# Varying a nanobody against a DUF3168 protein

A helical tyrosine, with a lysine and an arginine one turn away, marked the binding site on the DUF3168 domain-containing protein from Eubacteriales. A nanobody against this site was altered in rounds, each starting from the best design so far, called the incumbent. Every structure and outcome described here was computed, and none was measured.

Target sequence: MFDPFNRVFTIVKRKIYPECNNAGTTTDGSPPAFPYAGFRQLDNATTADDLENNENAVNSVIEITTYSNKNLTEAKQIAALASDAMRELGYRRTGPFTPQNAADTNIYRVIYRFNRVIGAGEEL

Starting nanobody: QLQLVESGGGLVQAGGSMRLSCAASGTISNYDMGWHRQAPGKQRELVAKIWQDLTYYDDSVKGRFTISRDNTKNTVYLQMNSLKVEDTAVYYCAATSQYGFGPYYWGQGTQVTVSS

Computed backbone of the complex, before any changes:
């Protein structure tokens, strides 16, 4: 099964440099350093079938959350860079989603979601 | 599980130099490697990072500190020059997968004390 997530992560991580130098998957909601870009794969389901083949295409759905401990403007600027990189990779943005902040914190977040249907023979 | 051991810390006069080393228990070529520091009463902060062909430095250390790595020795270095009292902190080596999966790995820390 083709899974573009690690390739997308690697490309976007370089594209948001040097504005954001911390990226990864945050499972506990506490970035190890700021600013930070968190990546989560929401879906990579098969979208086309050929009973003679393993897989024809996947619907790749990726969520990117940017975090700032300074202000929302910084989080938005990094999110815009990430969104531009995702657009270059052929993804369509399906956000933004406005999250509620954790109580009593100076952590500002922007959440974007992206999807692309990617054929089995395609490369990124 | 990757293990990280820092060495090279100690006491140094302001204006002096010091080199920190971080020995890893395994191959580091697929990791983003970095140095963080935590001064008394402050949050831990990223000081320098090296991944692929890129480096990053916090503005407070730019021009004075140099991060480097030797993948054949699984070791990361932080050369610290023109040290200031404000550089006094515990310095931690950190590693995370270049692909974004898995935990952050942290060393035990090494104390750097810069006296006036």
């Amino acid at each position: 099964m083709f899974d573009p997530f690690n390739r997308v992560f690697t490309i976007v991580k370089r594209k948001i440099y040097p504005e954001c130098n911390n990226a990864g998957t945050t499972t506990d909601g506490s970035p190890p350093a700021f600013p930070y870009a968190g990546f989560r794969q929401l879906d990579n389901a098969t979208t086309a079938d050929d009973l003679e083949n393993n897989e024809n295409a996947v619907n790749s759905v990726i969520e990117i959350t940017t975090y700032s401990n300074k202000n929302l403007t910084e989080a938005k600027q990094i999110a815009a860079l990430a969104s531009d990189a995702m657009r270059e990779l052929g993804y369509r943005r399906t956000g933004p989603f406005t999250p509620q902040n954790a109580a009593d914190t100076n952590i500002y977040r922007v959440i974007y979601r992206f999807n692309r249907v990617i054929g089995a023979g395609e490369e990124l | 599980q990757l293990q990280l051991v820092e060495s090279g810390g100690g006491l140094v006069q302001a204006g002096g130099s010091m080199r920190l080393s971080c020995a890893a228990s395994g191959t580091i070529s697929n990791y983003d490697m970095g140095w963080h520091r935590q001064a008394p009463g402050k949050q831990r902060e990223l000081v320098a990072k090296i991944w692929q062909d890129l480096t990053y430095y916090d503005d407070s250390v730019k021009g004075r500190f140099t991060i480097s790595r030797d993948n054949t020795k699984n070791t990361v270095y932080l050369q610290m020059n023109s040290l200031k009292v404000e550089d006094t902190a515990v310095y931690y080596c950190a590693a995370t997968s270049q692909y974004g999966f898995g935990p952050y790995y942290w060393g035990q820390g090494t104390q750097v004390t810069v006296s006036s």

Residues are numbered sequentially along each chain, not by an antibody scheme.

In the starting model, the nanobody's CDR2 lay along the target helix. Its W51 rested against target K13 and Y17, and its L54 against R14 and Y17, while its Q52 and D53 met R14 with a hydrogen bond and a salt bridge, respectively. Binder K49 and Y56 engaged N21 in the adjoining target loop, and D32 of CDR1 paired with target K13. In CDR3, G100 hydrogen-bonded to the target strand at T25, F101 lay against target F5, N6 and T25, and Y104 reached target P32.

## Round 1: G100P

G100P in CDR3 left predicted affinity about the same, and the starting design remained the incumbent. Glycine had hydrogen-bonded through its backbone to target T25, whereas proline, which lacks a backbone NH, only grazed it. The nanobody shifted, bringing its W51 against target T10 and its Q98 against F9, which may have offset the loss.

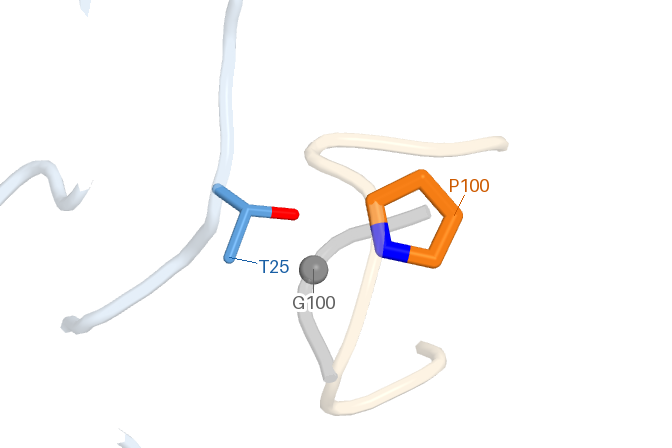
G100P beside target T25, with the old binder laid onto the new pose, the old side chain in gray, the new in orange and the target in blue. These views use one predicted model apiece and draw its polar contacts as dashes; the discussion ignores those that don't recur across predictions.

## Round 2: Y104F

Predicted affinity increased with Y104F, and the change was carried forward. The CDR3 tyrosine had leaned on target P32, but phenylalanine, lacking the hydroxyl, made no lasting target contact. The pose shifted: binder Y99 settled against target F9 and took over from G100 the backbone pairing with T25, while binder W51 traded target Y17 for T10. The benefit probably came from this rearrangement.

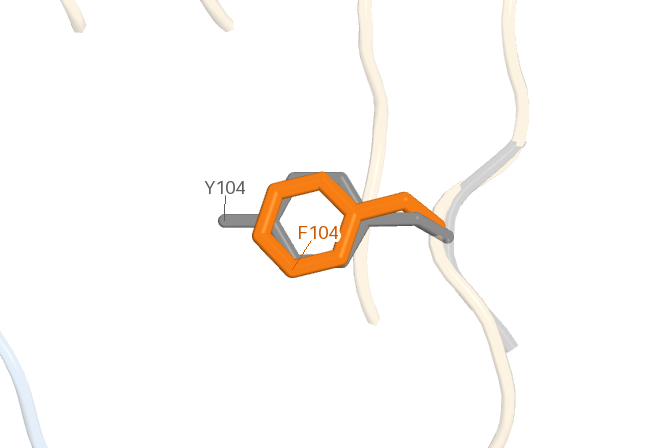
Y104F, with the old binder laid onto the new pose and no target residue close enough to draw.

## Round 3: T55W

The T55W variant scored far below the incumbent and was dropped. This CDR2 threonine had only brushed target Y17, yet with tryptophan the nanobody could not be placed reliably. A light contact need not mean spare room, and the large indole may have crowded the helix.

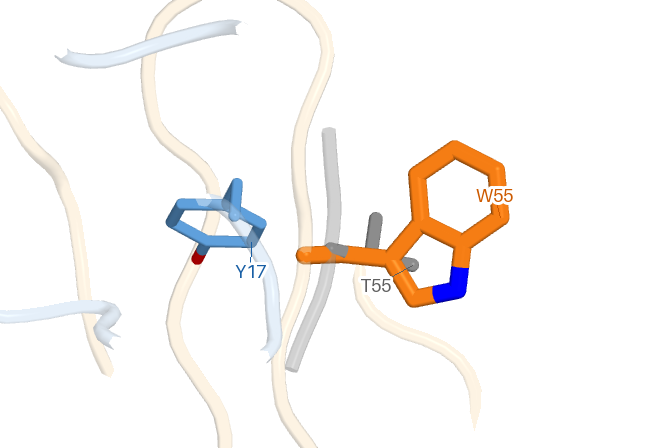
T55W near target Y17, with the variant laid onto the earlier pose.

## Round 4: L54F/Y99T

Together, L54F and Y99T were predicted to diminish binding sharply, so neither was kept. Binder L54 had covered target R14 and Y17, and binder Y99 had rested on N6 and F9 while bonding to T25. No dependable complex emerged. Added bulk in CDR2, the loss of a ring in CDR3, or both could have been responsible.

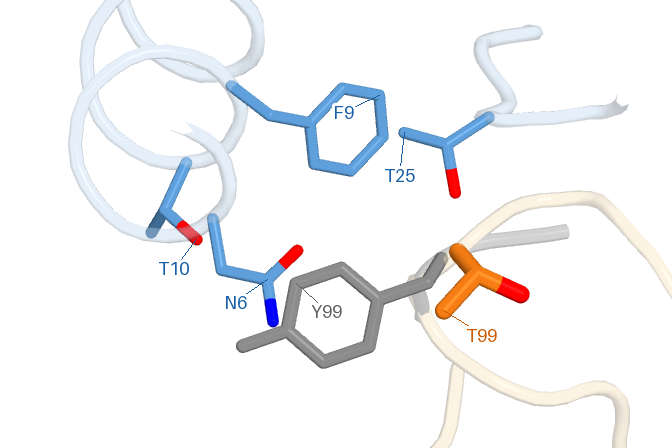
Y99T near target N6, F9, T10 and T25, with the variant laid onto the earlier pose.

## Round 5: S97D

S97D was predicted to boost binding and joined Y104F in the incumbent. Neither serine nor aspartate at this CDR3 position touched the target consistently, so the contacts did not explain the gain.

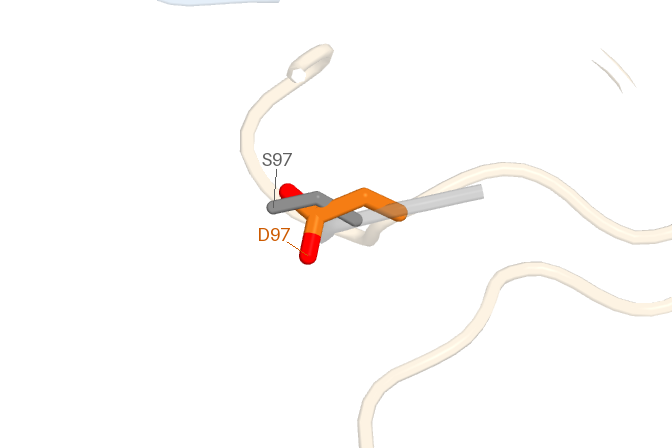
S97D, with no target residue close enough to draw.

## Round 6: K49N/Y99T

With K49N/Y99T, predicted affinity decreased steeply, and the incumbent stood. Binder K49 in CDR2 had hydrogen-bonded to target N22 and the backbone of N21, while binder Y99 had lain against N6, F9 and T25. The variant had no trustworthy pose. Both replacements were smaller and may have fallen short of those partners, but the round could not separate their effects.

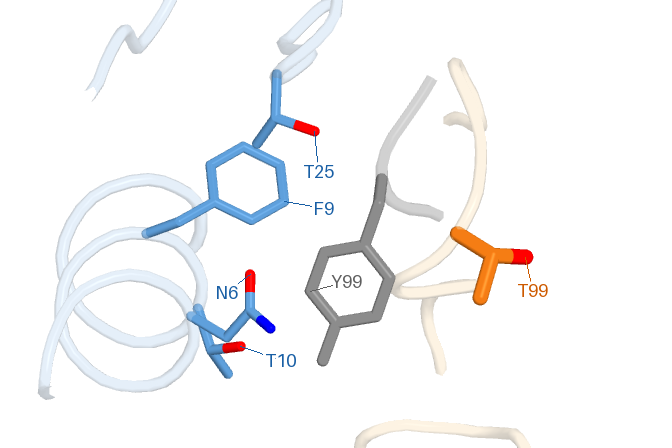
Y99T with target N6, F9, T10 and T25.

## Round 7: D53S/F101W

The pair D53S/F101W was predicted to be very harmful and was discarded. Binder D53 had formed a salt bridge with target R14, and binder F101 had by now come to rest on T26. How the variant would sit was uncertain. Serine removed a complementary charge and tryptophan demanded more space, either of which might have unsettled the interface.

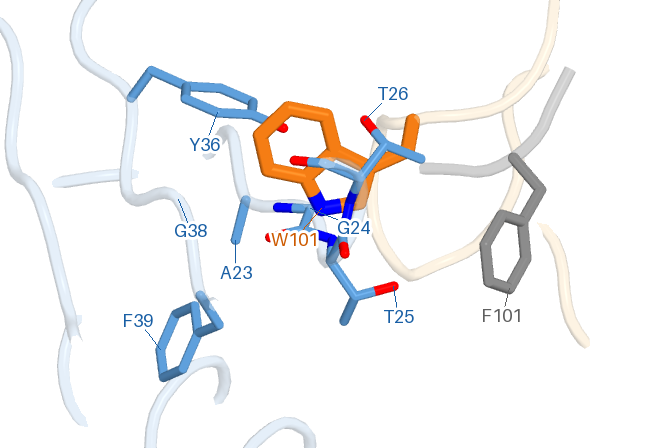
F101W near target A23 to T26, Y36, G38 and F39, with the variant laid onto the earlier pose.

## Round 8: G102Q

G102Q scored far below the incumbent, so glycine stayed. This CDR3 residue had no persistent target contact, yet replacing it left no convincing model of the complex. Glycine permits backbone angles that other residues resist, and the loop may have needed that freedom to position its neighbors.

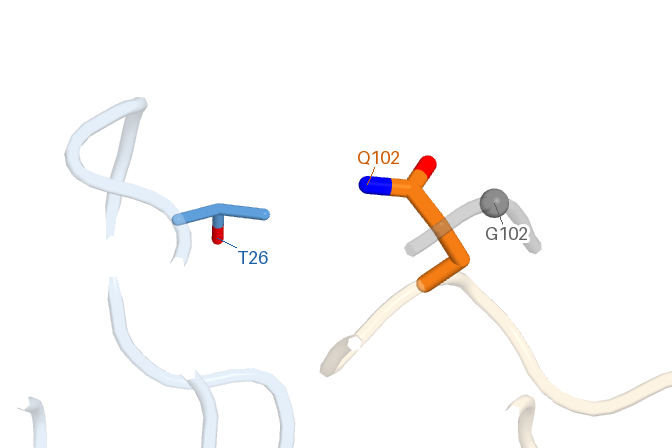
G102Q near target T26, with the variant laid onto the earlier pose.

## Round 9: D32E/G100L

Predicted affinity increased with D32E/G100L, and both changes entered the incumbent. In CDR1, the aspartate's salt bridge with target K13 gave way to a hydrogen bond from the longer glutamate to Y17. In CDR3, glycine had skimmed target G24 and T26, and leucine touched A23, G24 and T25 just as lightly.

Elsewhere, binder W51 regained target Y17, binder F101 reached N22, and binder K49 moved a hydrogen bond from N22 to N21. The gain may have reflected a better overall fit, and neither change could be credited alone.

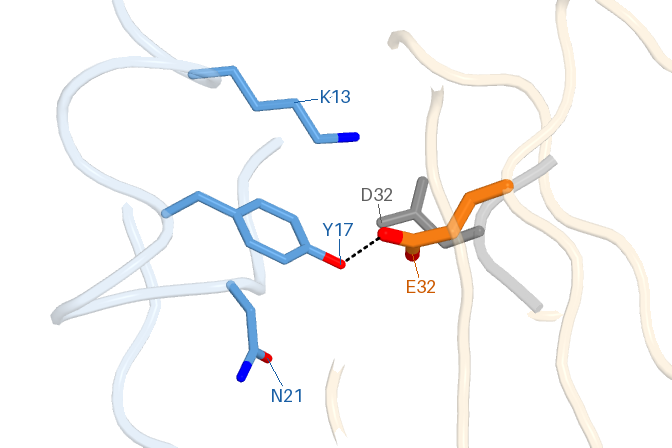
D32E with target K13, Y17 and N21.

## Round 10: K49E

K49E was predicted to diminish binding greatly and was rejected. The lysine had lain along target N21 and hydrogen-bonded to it, including at its backbone. With glutamate, no reliable binding arrangement appeared. A carboxylate cannot donate a hydrogen bond to a backbone carbonyl, so the shorter, oppositely charged side chain probably could not hold this loop.

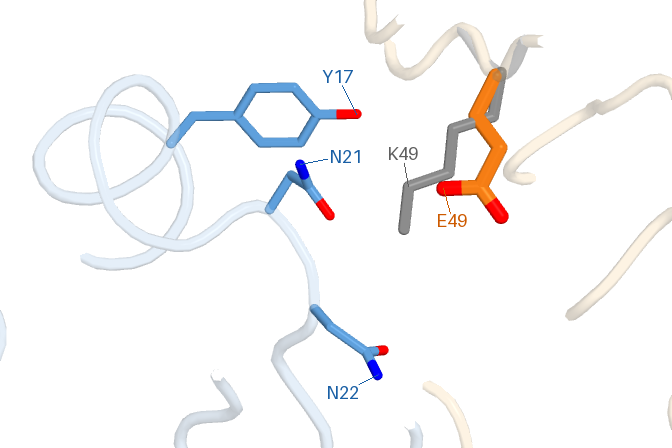
K49E near target Y17, N21 and N22, with the variant laid onto the earlier pose.

## Round 11: F101H

The F101H variant scored below the incumbent and was set aside. Phenylalanine had spread across target N22, A23, G24, T26, P32 and Y36. Histidine instead lay against T25 and hydrogen-bonded to it, while binder E32 and W51 lost their contacts with target Y17. The new polar bonds apparently did not repay the loss of broad packing.

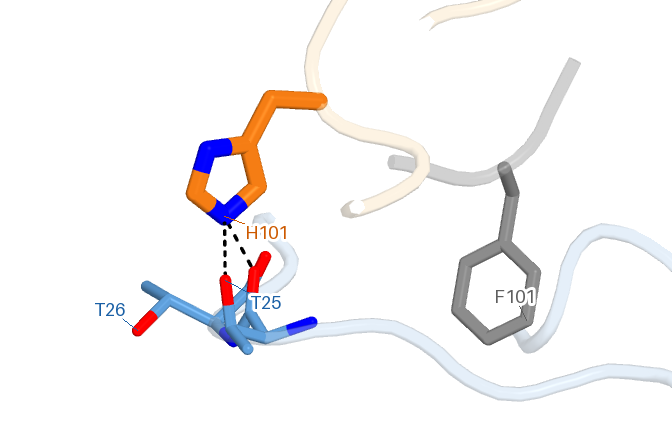
F101H with target T25 and T26, with the old binder laid onto the new pose.

## Round 12: K49N

On its own, K49N caused a large decrease in predicted affinity, and lysine was retained. The incumbent's close hold on target N21 gave way to an uncertain pose. Asparagine can donate hydrogen bonds, so its failure alongside glutamate suggested a need for lysine's reach, its positive charge, or both. This change might also have been enough to account for round 6.

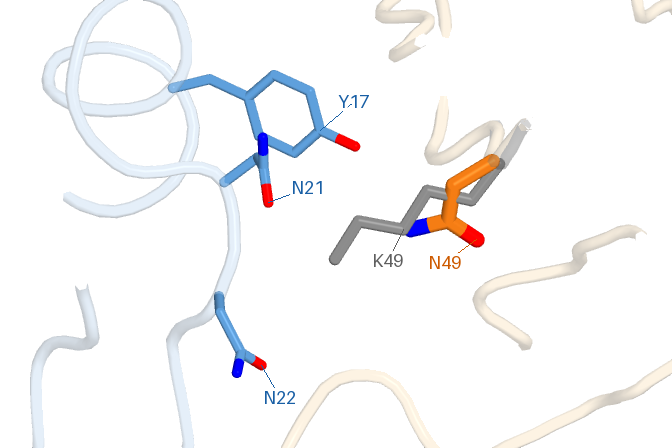
K49N near target Y17, N21 and N22, with the variant laid onto the earlier pose.

## Round 13: Y99N/F101P

Y99N/F101P scored far below the incumbent and went no further. Binder N99 still touched target F9 and paired with the T25 backbone, but lost N6 and a further hydrogen bond to T25. Of the target patch that phenylalanine had covered, proline kept only P32 and Y36. Removing both aromatic rings probably left CDR3 with too little buried surface.

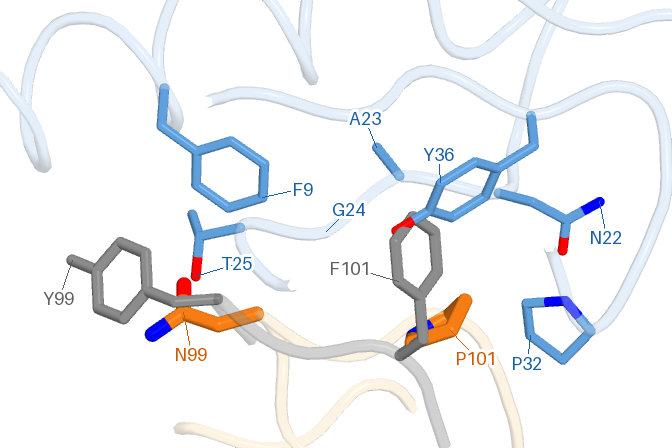
Y99N and F101P with target F9, N22 to T25, P32 and Y36.

## Round 14: D53Q

Predicted affinity decreased sharply with D53Q, leaving the incumbent in place. Aspartate had formed a salt bridge with target R14, whereas the neutral glutamine found no stable partner. Although binder E32 and K49 also switched partners, the lost charge pair was the simplest explanation.

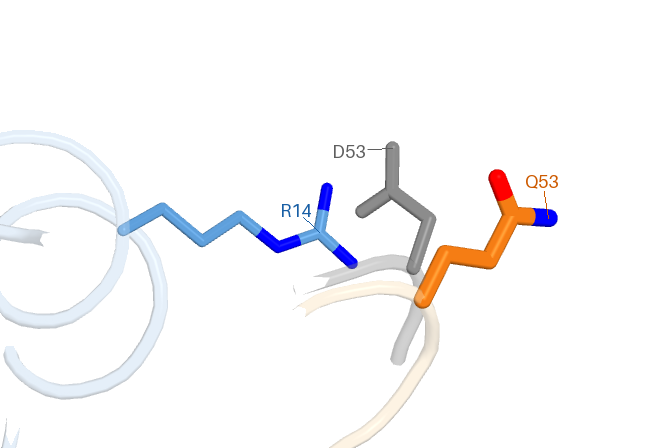
D53Q with target R14.

## Round 15: Y99N

Y99N alone was predicted to be harmful, though less so than the pair in round 13, and was not adopted. Asparagine preserved the backbone hydrogen bonds to target T25 and the contact with F9, but no longer reached N6. Since the backbone bonds survived, the tyrosine side chain seemed to contribute in its own right.

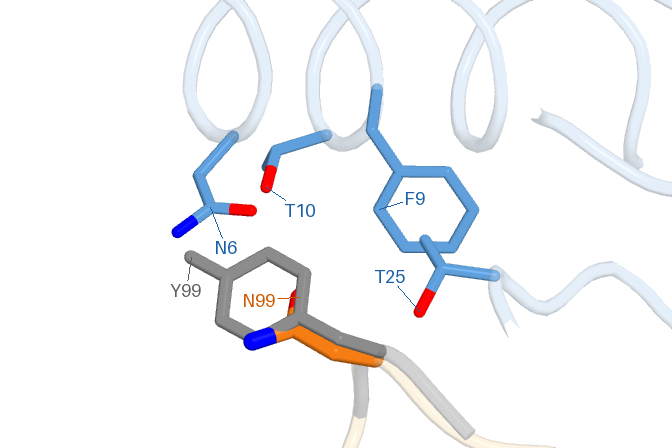
Y99N with target N6, F9, T10 and T25.

## Round 16: L54R/F101P

The L54R/F101P combination was predicted to diminish binding severely, and the incumbent held. Binder L54 had rested on target R14 and Y17, and binder F101 on the patch that included P32 and Y36. The variant could not be positioned with confidence. An arginine beside target R14 may have added charge repulsion to the loss of the phenyl ring.

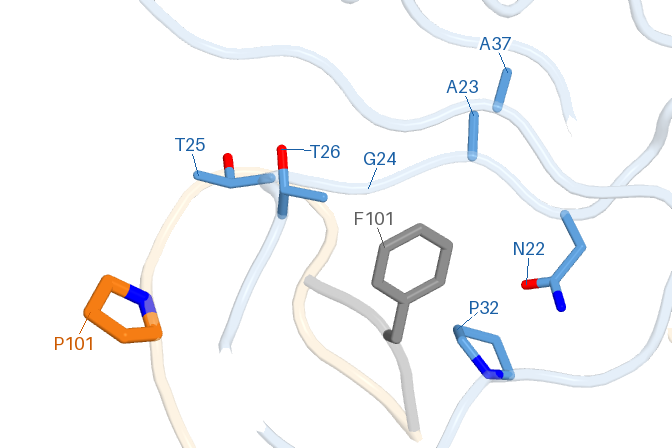
F101P near target N22 to T26, P32 and A37, with the variant laid onto the earlier pose.

## Round 17: D53L

D53L scored far below the incumbent and was dropped. Leucine could not replace the salt bridge to target R14, and no credible pose was found. It resembles aspartate in shape, so this result, like those with glutamine and the serine-containing pair, pointed to a need for negative charge.

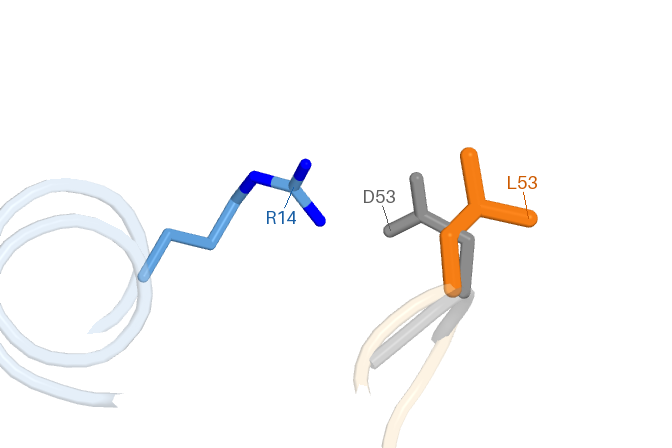
D53L near target R14, with the variant laid onto the earlier pose.

## Round 18: F101P/F104Y

With F101P/F104Y, predicted affinity decreased, and neither change was kept. Proline again reached only target P32 and Y36, while binder position 104 made no sustained contact with either ring. Reduced packing and the reversal of round 2 could both have contributed. The loss was milder than in round 16, hinting that L54R had done harm of its own there.

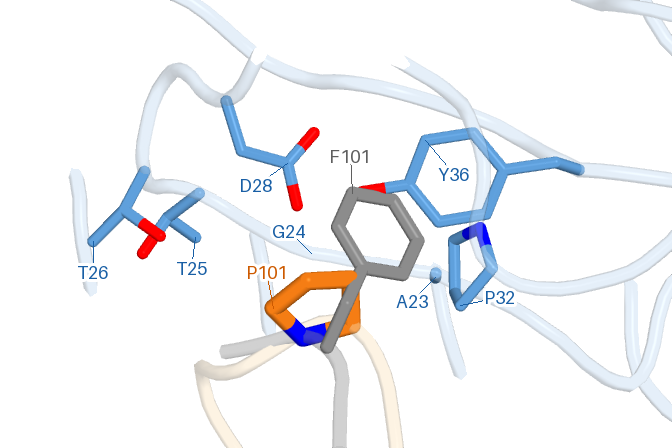
F101P with target A23 to T26, D28, P32 and Y36.

## Round 19: L100Y

L100Y was predicted to be harmless but offered no clear gain, so leucine stayed. Leucine had made glancing contact with target A23, G24 and T25, and tyrosine did much the same with G24 and T25. The side chain seemed to sit at the rim of the interface, where extra bulk mattered little.

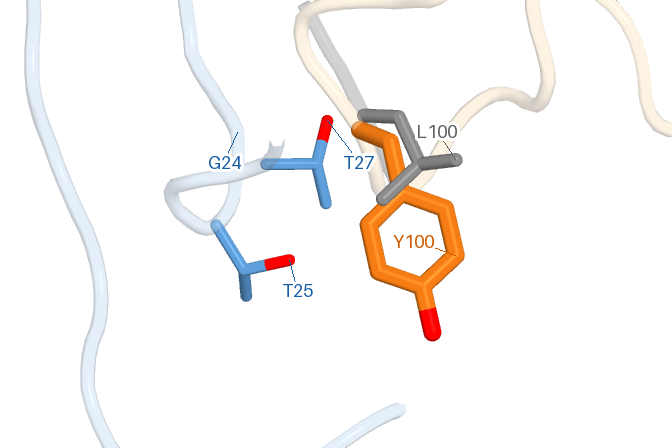
L100Y with target G24, T25 and T27.

## The final design: D32E/S97D/G100L/Y104F

The best design of the series was the incumbent from round 9, whose predicted affinity was far above that of the starting nanobody.

Final sequence: QLQLVESGGGLVQAGGSMRLSCAASGTISNYEMGWHRQAPGKQRELVAKIWQDLTYYDDSVKGRFTISRDNTKNTVYLQMNSLKVEDTAVYYCAATDQYLFGPFYWGQGTQVTVSS

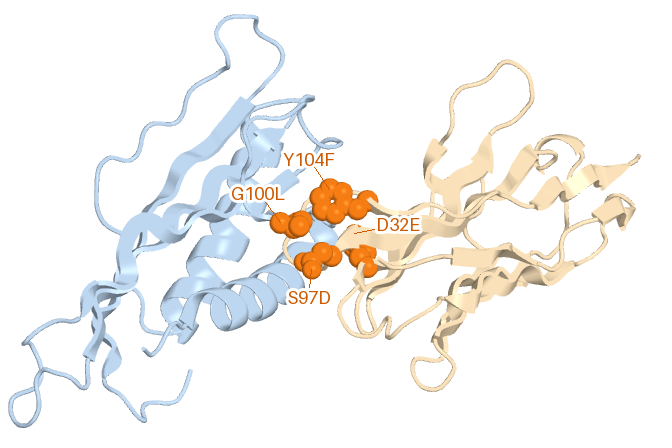
The whole final complex, with the target in pale blue, the binder in pale orange and the side chains that differ from the start as orange spheres.

## What this target wants from a binder

Along the target helix and its adjoining loop, the predictions favored specific polar partners in CDR2: a negatively charged aspartate at binder position 53 for target R14, and a long, positive lysine at 49 for N21. Around these, binder W51 and L54 covered the helix near Y17, binder Q52 and E32 hydrogen-bonded to R14 and Y17 respectively, and binder Y56 lay against N21, although none of these was varied alone.

In CDR3, the predictions favored aromatic side chains at 99 and 101. Tyrosine at 99 covered target N6 and F9 while its backbone paired with T25, and phenylalanine at 101 spanned the surface from target N22 to P32 and Y36. Position 100 was tolerant. Binder D97, G102 and F104 were preferred to the alternatives tried despite having no steady target contact, perhaps because they shaped the loop.

The changes to avoid, by these predictions, were removing the charge at binder position 53, replacing the lysine at 49 with a shorter neutral or acidic residue, shrinking the side chains at 99 or 101, and adding bulk at 55 or 102.